The target is an Fe-S oxidoreductase from Novimethylophilus kurashikiensis. Its binding site combines short strands, the helices beside them and several loops, and the starting design was an 84-residue minibinder that met it mainly through its first helix and the strand and loop that follow. Every structure and outcome here reflects a prediction model's reading of the interface, and none was measured at the bench.

Target sequence: MKENKVEKAIRIYRTIDEARALSFPMISTGEATAIQWELSHIVNDQSSTSAKVAKLLTLTDRIVKIPKEFSVCSQKCSHCCHIPVSISGVEADLLAETSGREIKKRGGLFLNKYSPCPFLRKNECSVYDVRPLVCRAHFAFDDPQYCKAQTVPHATYTVASNGFLGKVMKAIDYLNQDKRAGDIRAFFK

Starting design: NKEEDDEKDYKLLGDIYLEFKYVTAAINGYDIEKTYDEQVEMFEKILKKIKKLIKEVKNDEVKDELIAYYNFIKEKYEHFVASR

Predicted complex (target, then binder):
Amino acid sequence: MKENKVEKAIRIYRTIDEARALSFPMISTGEATAIQWELSHIVNDQSSTSAKVAKLLTLTDRIVKIPKEFSVCSQKCSHCCHIPVSISGVEADLLAETSGREIKKRGGLFLNKYSPCPFLRKNECSVYDVRPLVCRAHFAFDDPQYCKAQTVPHATYTVASNGFLGKVMKAIDYLNQDKRAGDIRAFFK
Amino acid sequence: NKEEDDEKDYKLLGDIYLEFKYVTAAINGYDIEKTYDEQVEMFEKILKKIKKLIKEVKNDEVKDELIAYYNFIKEKYEHFVASR
């Protein structure tokens, strides 16, 4: 008797209002200065485009350290792998180089919402260390099941939530000179 | 001429998609760091810009992509407004 009721207990997540009331610690002035310095130096260094993109994505992990700690997200959570994932052509190039997969299209829209991300393997991202900017900067703070639904409002963090993420996005877009862009499924089969 | 016009049109498509793709593709609710009015403004800005480009581009394939993108963003905008 007891075990059946306990095993059916529902996980308790923040409501949207509780999530919106979160107060993140401010990034220190020294850390903010270091992030800004590194961002400008990555763009101007002598490394290849793919190396610069990889460095910008690593810098993203530094920028999002605090909101990530408050999030419900984990490496084995795959709900957002079933929604649109917008990437630049230079991000697709990095994915192709790392995974060995071939880019089949120049990008664009992908309207077949039944297709999961092509890098989803056994409920886990097969390219986690080189995830695109959108994937690295996306966090949920309420029930994570709503990340997949797309029709239920929930509290999220995105590239739009932080000015430094906006600067990373602009840096990647600057490197993306041929203007290829679109959903990850429009690049890969 | 035609080939130059096609190249220009595809670059305009890329520019508009890049400008908002990271934000609009990831949002299906409230951005934790933005007000409702800021998010409404973001949707209305991109919809207005896409509508203008639909009238300006000459390549039919680019125009069709812009129309599809407009409809996609408009659907997200309508869900966002309805969820207030």
């Amino acid at each position: 008797m007891k075990e059946n009721k306990v095993e059916k207990a529902i996980r308790i997540y923040r409501t949207i209002d509780e999530a919106r009331a979160l107060s993140f610690p401010m990034i220190s002035t020294g850390e903010a200065t270091a992030i800004q310095w590194e961002l400008s130096h990555i763009v101007n260094d002598q490394s290849s485009t793919s190396a610069k993109v990889a460095k910008l994505l690593t810098l993203t992990d530094r920028i999002v350290k605090i909101p990530k700690e408050f999030s419900v997200c984990s490496q084995k959570c795959s709900h957002c792998c079933h929604i649109p994932v917008s990437i630049s052509g230079v991000e697709a190039d990095l994915l192709a180089e790392t995974s060995g997969r071939e880019i089949k299209k120049r990008g664009g829209l992908f309207l077949n919402k039944y297709s999961p991300c092509p890098f989803l393997r056994k409920n886990e991202c097969s390219v986690y260390d080189v995830r695109p900017l959108v994937c690295r900067a996306h966090f949920a703070f309420d029930d994570p099941q709503y990340c997949k639904a797309q029709t239920v409002p929930h509290a999220t963090y995105t590239v739009a939530s932080n000015g430094f993420l906006g600067k990373v996005m602009k840096a990647i877009d600057y490197l993306n000179q041929d203007k290829r862009a679109g959903d990850i499924r429009a690049f890969f089969k | 001429n035609k080939e130059e016009d096609d190249e220009k049109d595809y670059k305009l498509l890329g520019d508009i998609y890049l400008e908002f793709k990271y934000v609009t593709a990831a949002i299906n609710g409230y951005d934790i760091e933005k007000t409702y009015d800021e998010q409404v403004e973001m949707f209305e800005k991109i919809l207005k810009k896409i509508k203008k480009l639909i009238k300006e581009v000459k390549n039919d394939e680019v125009k069709d992509e812009l129309i599809a993108y407009y409809n996609f963003i408009k659907e997200k905008y309508e869900h966002f407004v309805a969820s207030r």

In the starting model, the binder's first helix ran from target K179 and A181 toward S86 and M169. Binder Y30 and I32 formed backbone hydrogen bonds with the target strand containing H154 and T156, while the third helix made scattered contacts. This was the first working design, and each variant was built on and compared with the working design of the moment.

## Variant 1: A25K+I32H

A25K+I32H was far less likely to bind, by the model. Binder A25, in the first helix, had made no consistent contact, whereas I32, in the loop after the strand, had nestled against target L22, F24, F141, T156 and Y157. The variant could not be placed reliably, so its contacts were unknown. A polar histidine plausibly suited that largely hydrophobic patch poorly, but the new lysine could also have been responsible. Neither mutation was kept.

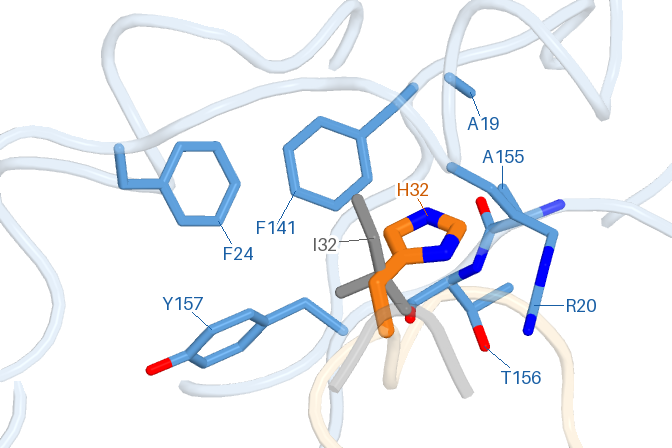
I32H, with the variant laid onto the earlier design's pose near target F24, F141 and Y157, showing the old side chain in gray, the new one in orange and target residues in blue. Each close-up shows one of several predicted models, with close polar atoms joined by dashes; only those that persist from model to model count as bonds in the text.

## Variant 2: E65N

E65N left predicted affinity about the same. In the binder's third helix, the glutamate had only grazed target L109, and the shorter, neutral asparagine hydrogen-bonded to that residue's backbone. A bond at the rim competes with water, which may be why it brought no clear gain. E65 stayed.

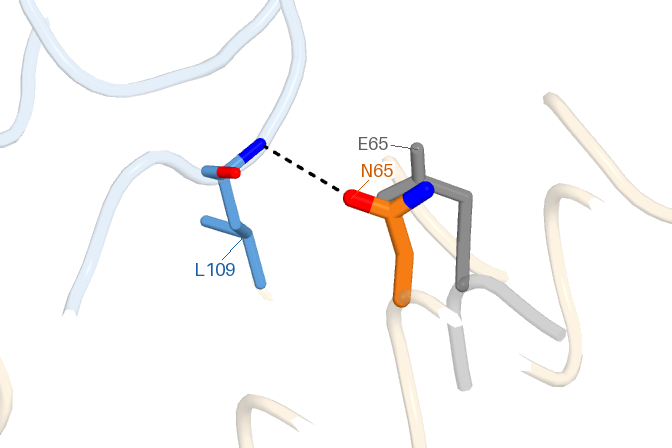
E65N beside target L109.

## Variant 3: Y17T+K76R

Y17T+K76R ranked level with the working design. Binder Y17, in the first helix, had covered target L109, A181 and G182 and hydrogen-bonded to the D183 backbone; threonine retained only A181. In the third helix, arginine lost the bond that K76 had made to target Q150. Binder T24 gained a hydrogen bond to target S86, so either the lost contacts mattered little or they were offset. The pair was not carried forward.

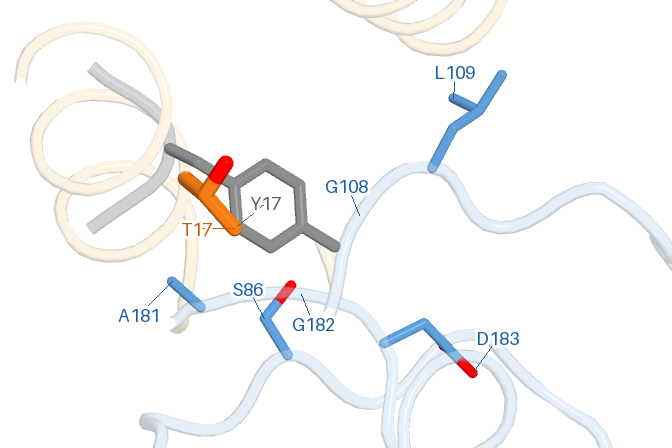
Y17T near target L109, A181, G182 and D183.

## Variant 4: E33Q+A68H

With E33Q+A68H, predicted binding was essentially unchanged. Glutamine in the binder's loop kept the glutamate's contacts with target Y157 and S161 and also reached F24. In the third helix, A68 had no lasting partner, and histidine merely brushed target N112. The charge at position 33 therefore seemed dispensable, at least in this pairing, but the working design stayed as it was.

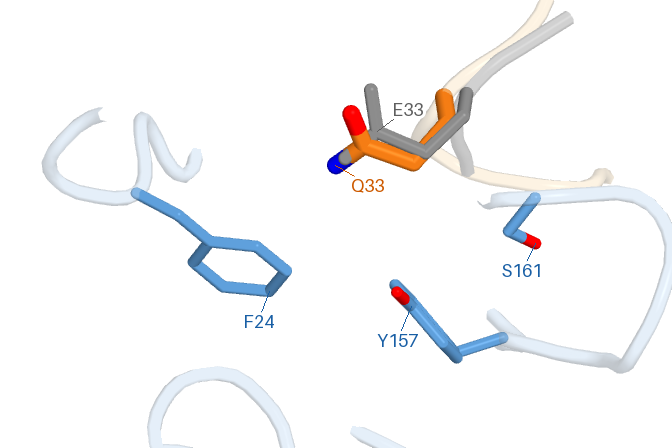
E33Q with target F24, Y157 and S161.

## Variant 5: Y69F

Y69F made no appreciable difference to the ranking. This third-helix tyrosine had lightly touched target L109, and without its hydroxyl the ring had no persistent contact. Binder Y17 picked up target G108, while binder F72 left target P84. The hydroxyl apparently contributed little, and the mutation was set aside.

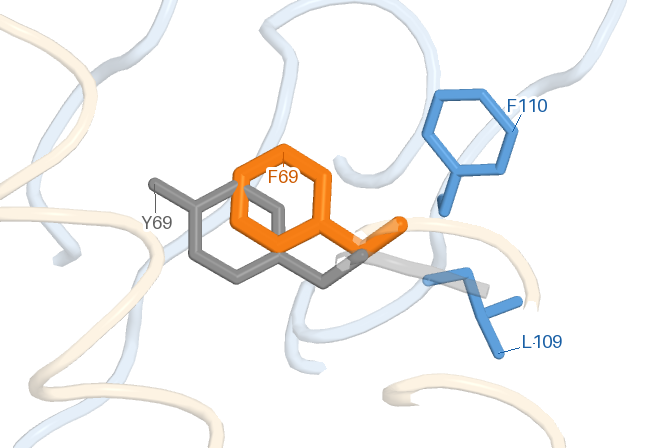
Y69F near target L109 and F110.

## Variant 6: G14M

G14M was predicted to boost binding. Glycine in the binder's first helix had scarcely reached target K179 and A181, whereas methionine rested on both and on G108. Binder Y17 also gained target G108, and binder T24 bonded to target S86. A flexible, nonpolar side chain probably filled space beside the alanine and the lysine's aliphatic stem, and methionine also favors a helix more than glycine does. G14M entered the working design.

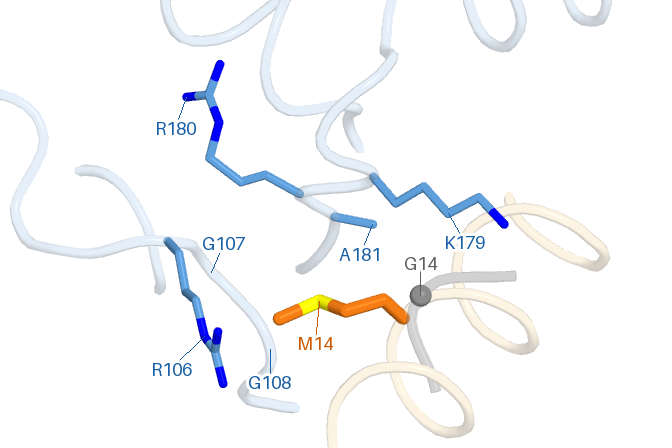
G14M among target G108, K179 and A181.

## Variant 7: L18K

Predicted affinity was lower for L18K. One helical turn from M14, the binder's leucine had lain against target S88, K179 and A181. Lysine instead brought a positive charge close to target K179, whose salt bridge with binder D15 disappeared, as did the bond from binder T24 to target S86. Repulsion and lost nonpolar packing were the likely costs, and L18 was retained.

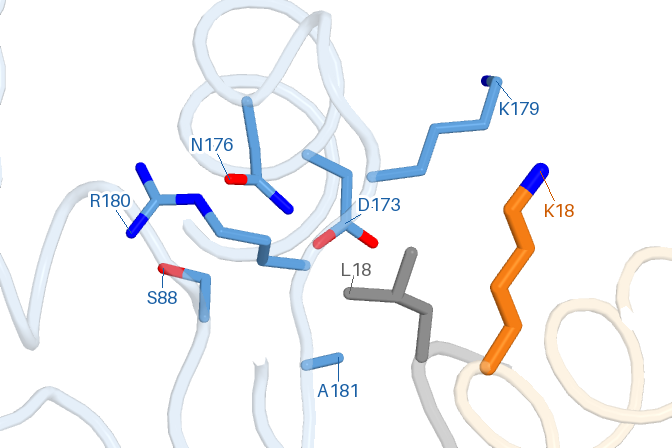
L18K near target S88, K179 and A181.

## Variant 8: D31S

D31S ranked far lower than the working design. The aspartate in the binder's strand had both hydrogen-bonded to and packed against target S161; serine preserved only the bond. Next door, binder I32 traded target L22 for A155, and binder T24 came to rest on target S86. These modest shifts did not explain so large a drop, although a carboxylate may accept a stronger hydrogen bond than a hydroxyl can. D31 remained.

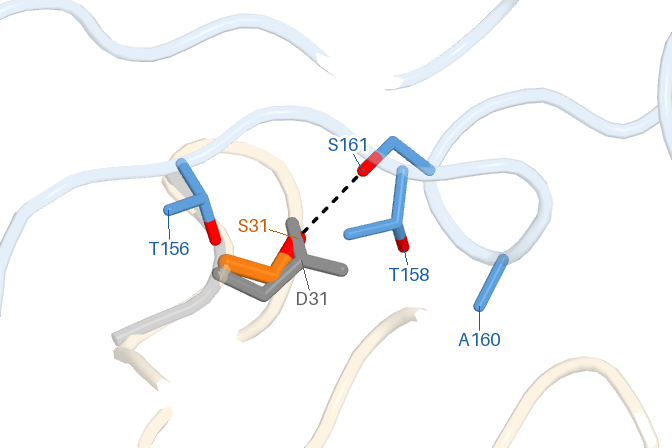
D31S beside target T156, T158, A160 and S161.

## Variant 9: I32Q+Y69F

I32Q+Y69F was predicted to bind much worse. Binder I32 had occupied its hydrophobic patch, and binder Y69 had by now settled on target F110, but the model found no dependable arrangement for the variant. Since Y69F alone had been neutral on the starting design, suspicion fell on the polar glutamine, echoing the histidine in variant 1. Both mutations were discarded.

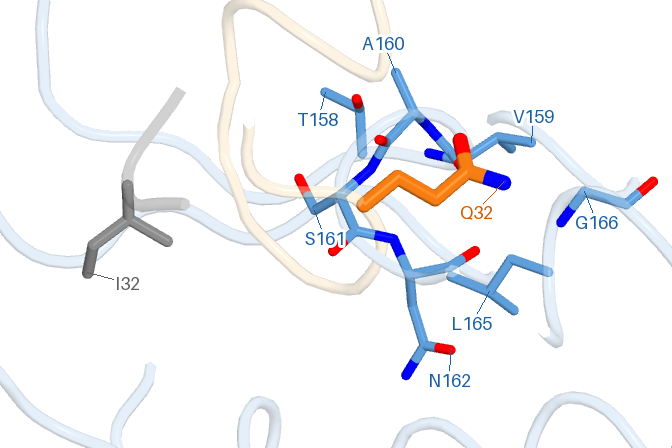
I32Q, with the variant laid onto the earlier design's pose, near target T158, V159, A160 and S161.

## Variant 10: D31S+E33D

D31S+E33D was predicted to diminish binding. Binder S31 now made a backbone hydrogen bond with target R20 and left S161, which bonded to binder D33 instead. The shortened side chain at position 33 lost target Y157, binder I32 lost target L22, and binder Y17 shifted toward target S86. The drop was milder than for D31S alone, perhaps because the new aspartate partly replaced the old one. The working design was unchanged.

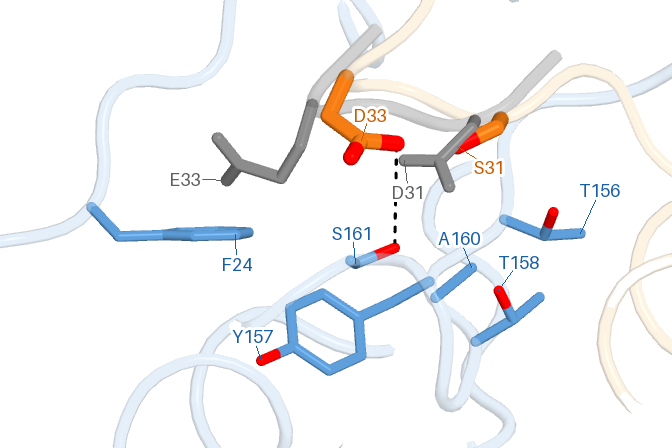
D31S+E33D with target F24, Y157 and S161.

## Variant 11: K21R+E33M

K21R+E33M was more likely to bind, by the model. In the binder's first helix, K21 had contacted target S86, I87 and M169 and formed salt bridges with E91 and D173. Arginine exchanged I87 for V134 and kept the D173 bridge, though not the one to E91 in this model. In the loop, methionine added target F24 to the existing Y157 and S161 contacts.

Arginine's broad guanidinium suits an acidic site with nonpolar walls, and methionine suits aromatic neighbors. Yet Q33 had also reached target F24 without a gain, and neither mutation was tested alone, so the credit could not be divided. Both were carried forward.

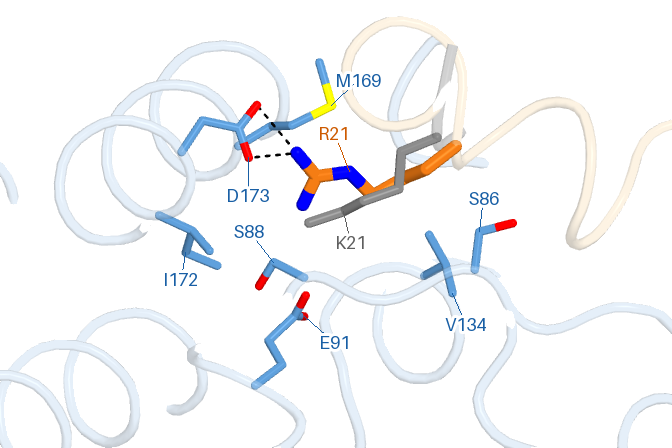
K21R among target S86, E91, V134, M169 and D173.

## Variant 12: F72Q

F72Q ranked higher than the working design. The phenylalanine in the binder's third helix had been leaning on target K113, while glutamine only skimmed L111 and N112. Elsewhere, binder N28 gained a backbone hydrogen bond with target H154, and binder M42 replaced K34 in packing against target A160. Removing a bulky ring at the rim may have let the rest of the binder seat better. Q72 joined the working design.

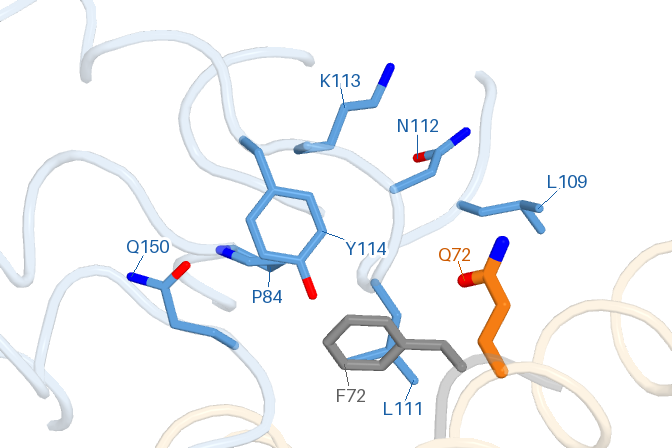
F72Q near target L111, N112 and K113.

## Variant 13: Q72Y

Q72Y lowered predicted affinity. Tyrosine went from glutamine's glancing contacts to packing on target P84, which binder T24 no longer touched. The binder's new N28 and M42 contacts also vanished, although its L18, R21 and T24 gained others. With both aromatic residues ranking below glutamine, a ring here seemed to interfere with the fit elsewhere. Q72 was kept.

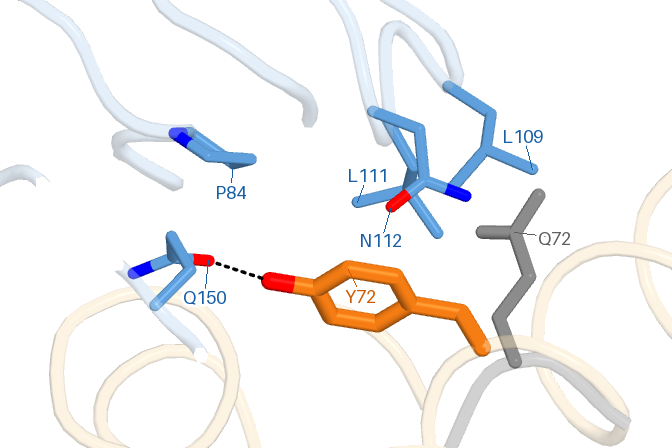
Q72Y beside target P84, L111 and N112.

## Variant 14: M14Q+D15Q

M14Q+D15Q was predicted to bind far worse. Binder Q14 still touched target A181 but lost methionine's hold on K179, and neutral Q15 gave up the aspartate's packing and salt bridge with that same lysine. More distant contacts from binder N28, M42 and S83 went too. Releasing target K179 probably loosened this end of the first helix, though the two mutations could not be judged separately. Neither was adopted.

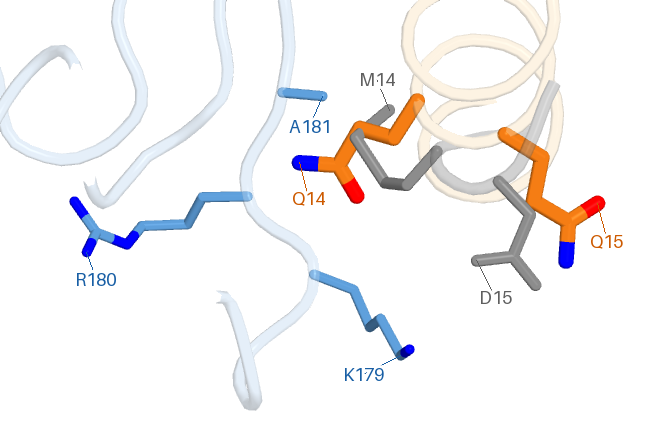
M14Q+D15Q near target K179, R180 and A181.

## Variant 15: D31S

On the updated working design, D31S again ranked far lower. As in variant 8, serine kept the hydrogen bond to target S161 but lost the packing. Binder M14, T24 and A25 left target K179, P84 and H138, respectively, while new contacts included binder I32 with target R20. The contacts still offered no full explanation, but the repeat supported keeping aspartate.

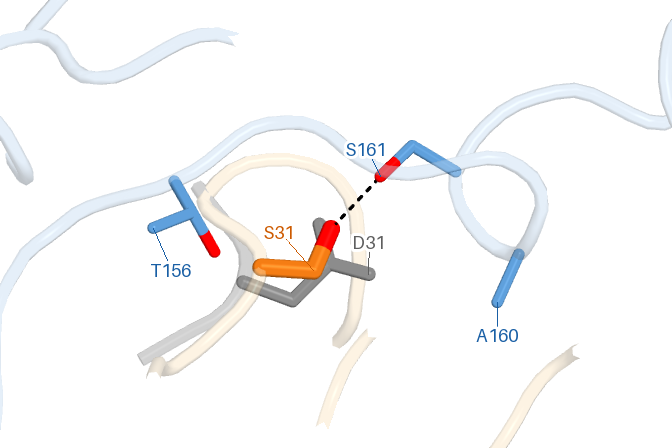
D31S beside target T156, A160 and S161.

## The final design

The best design was variant 12, which carried G14M+K21R+E33M+F72Q. It ranked far higher than the start, and its interface was predicted with confidence.

Final design: NKEEDDEKDYKLLMDIYLEFRYVTAAINGYDIMKTYDEQVEMFEKILKKIKKLIKEVKNDEVKDELIAYYNQIKEKYEHFVASR

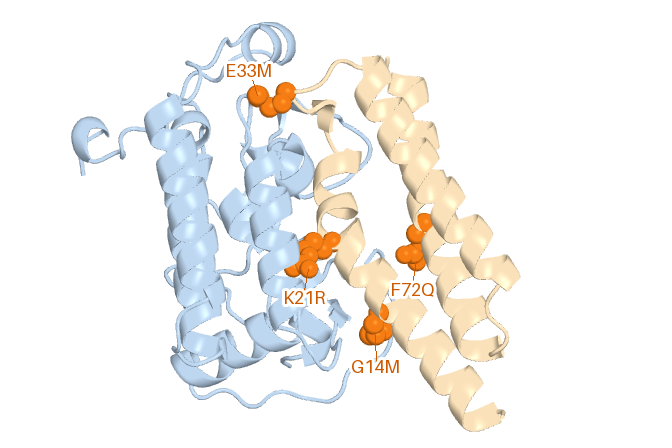
The whole final complex, with the target in pale blue, the binder in pale orange and side chains that differ from the start as orange spheres.

## What this target wants

Along the binder's first helix, the predictions favored nonpolar M14 and L18 around target A181, with acidic D15 paired to target K179. Binder R21 bridged target E91 and D173 in the final model, and was favored together with M33, which lay against target F24 and Y157.

In the strand and loop, the predictions favored aspartate at 31 facing target S161 and hydrophobic isoleucine at 32 against target F24 and F141. Binder Y22 and Y30 also sat in the interface, but were never varied. The third helix was mostly tolerant, with glutamine preferred at 72.

The changes to avoid, by the model, were a positive charge at 18, serine at 31, an aromatic ring at 72 and paired glutamines at 14 and 15. Polar residues at 32 also looked unfavorable, though they were only tried alongside other mutations.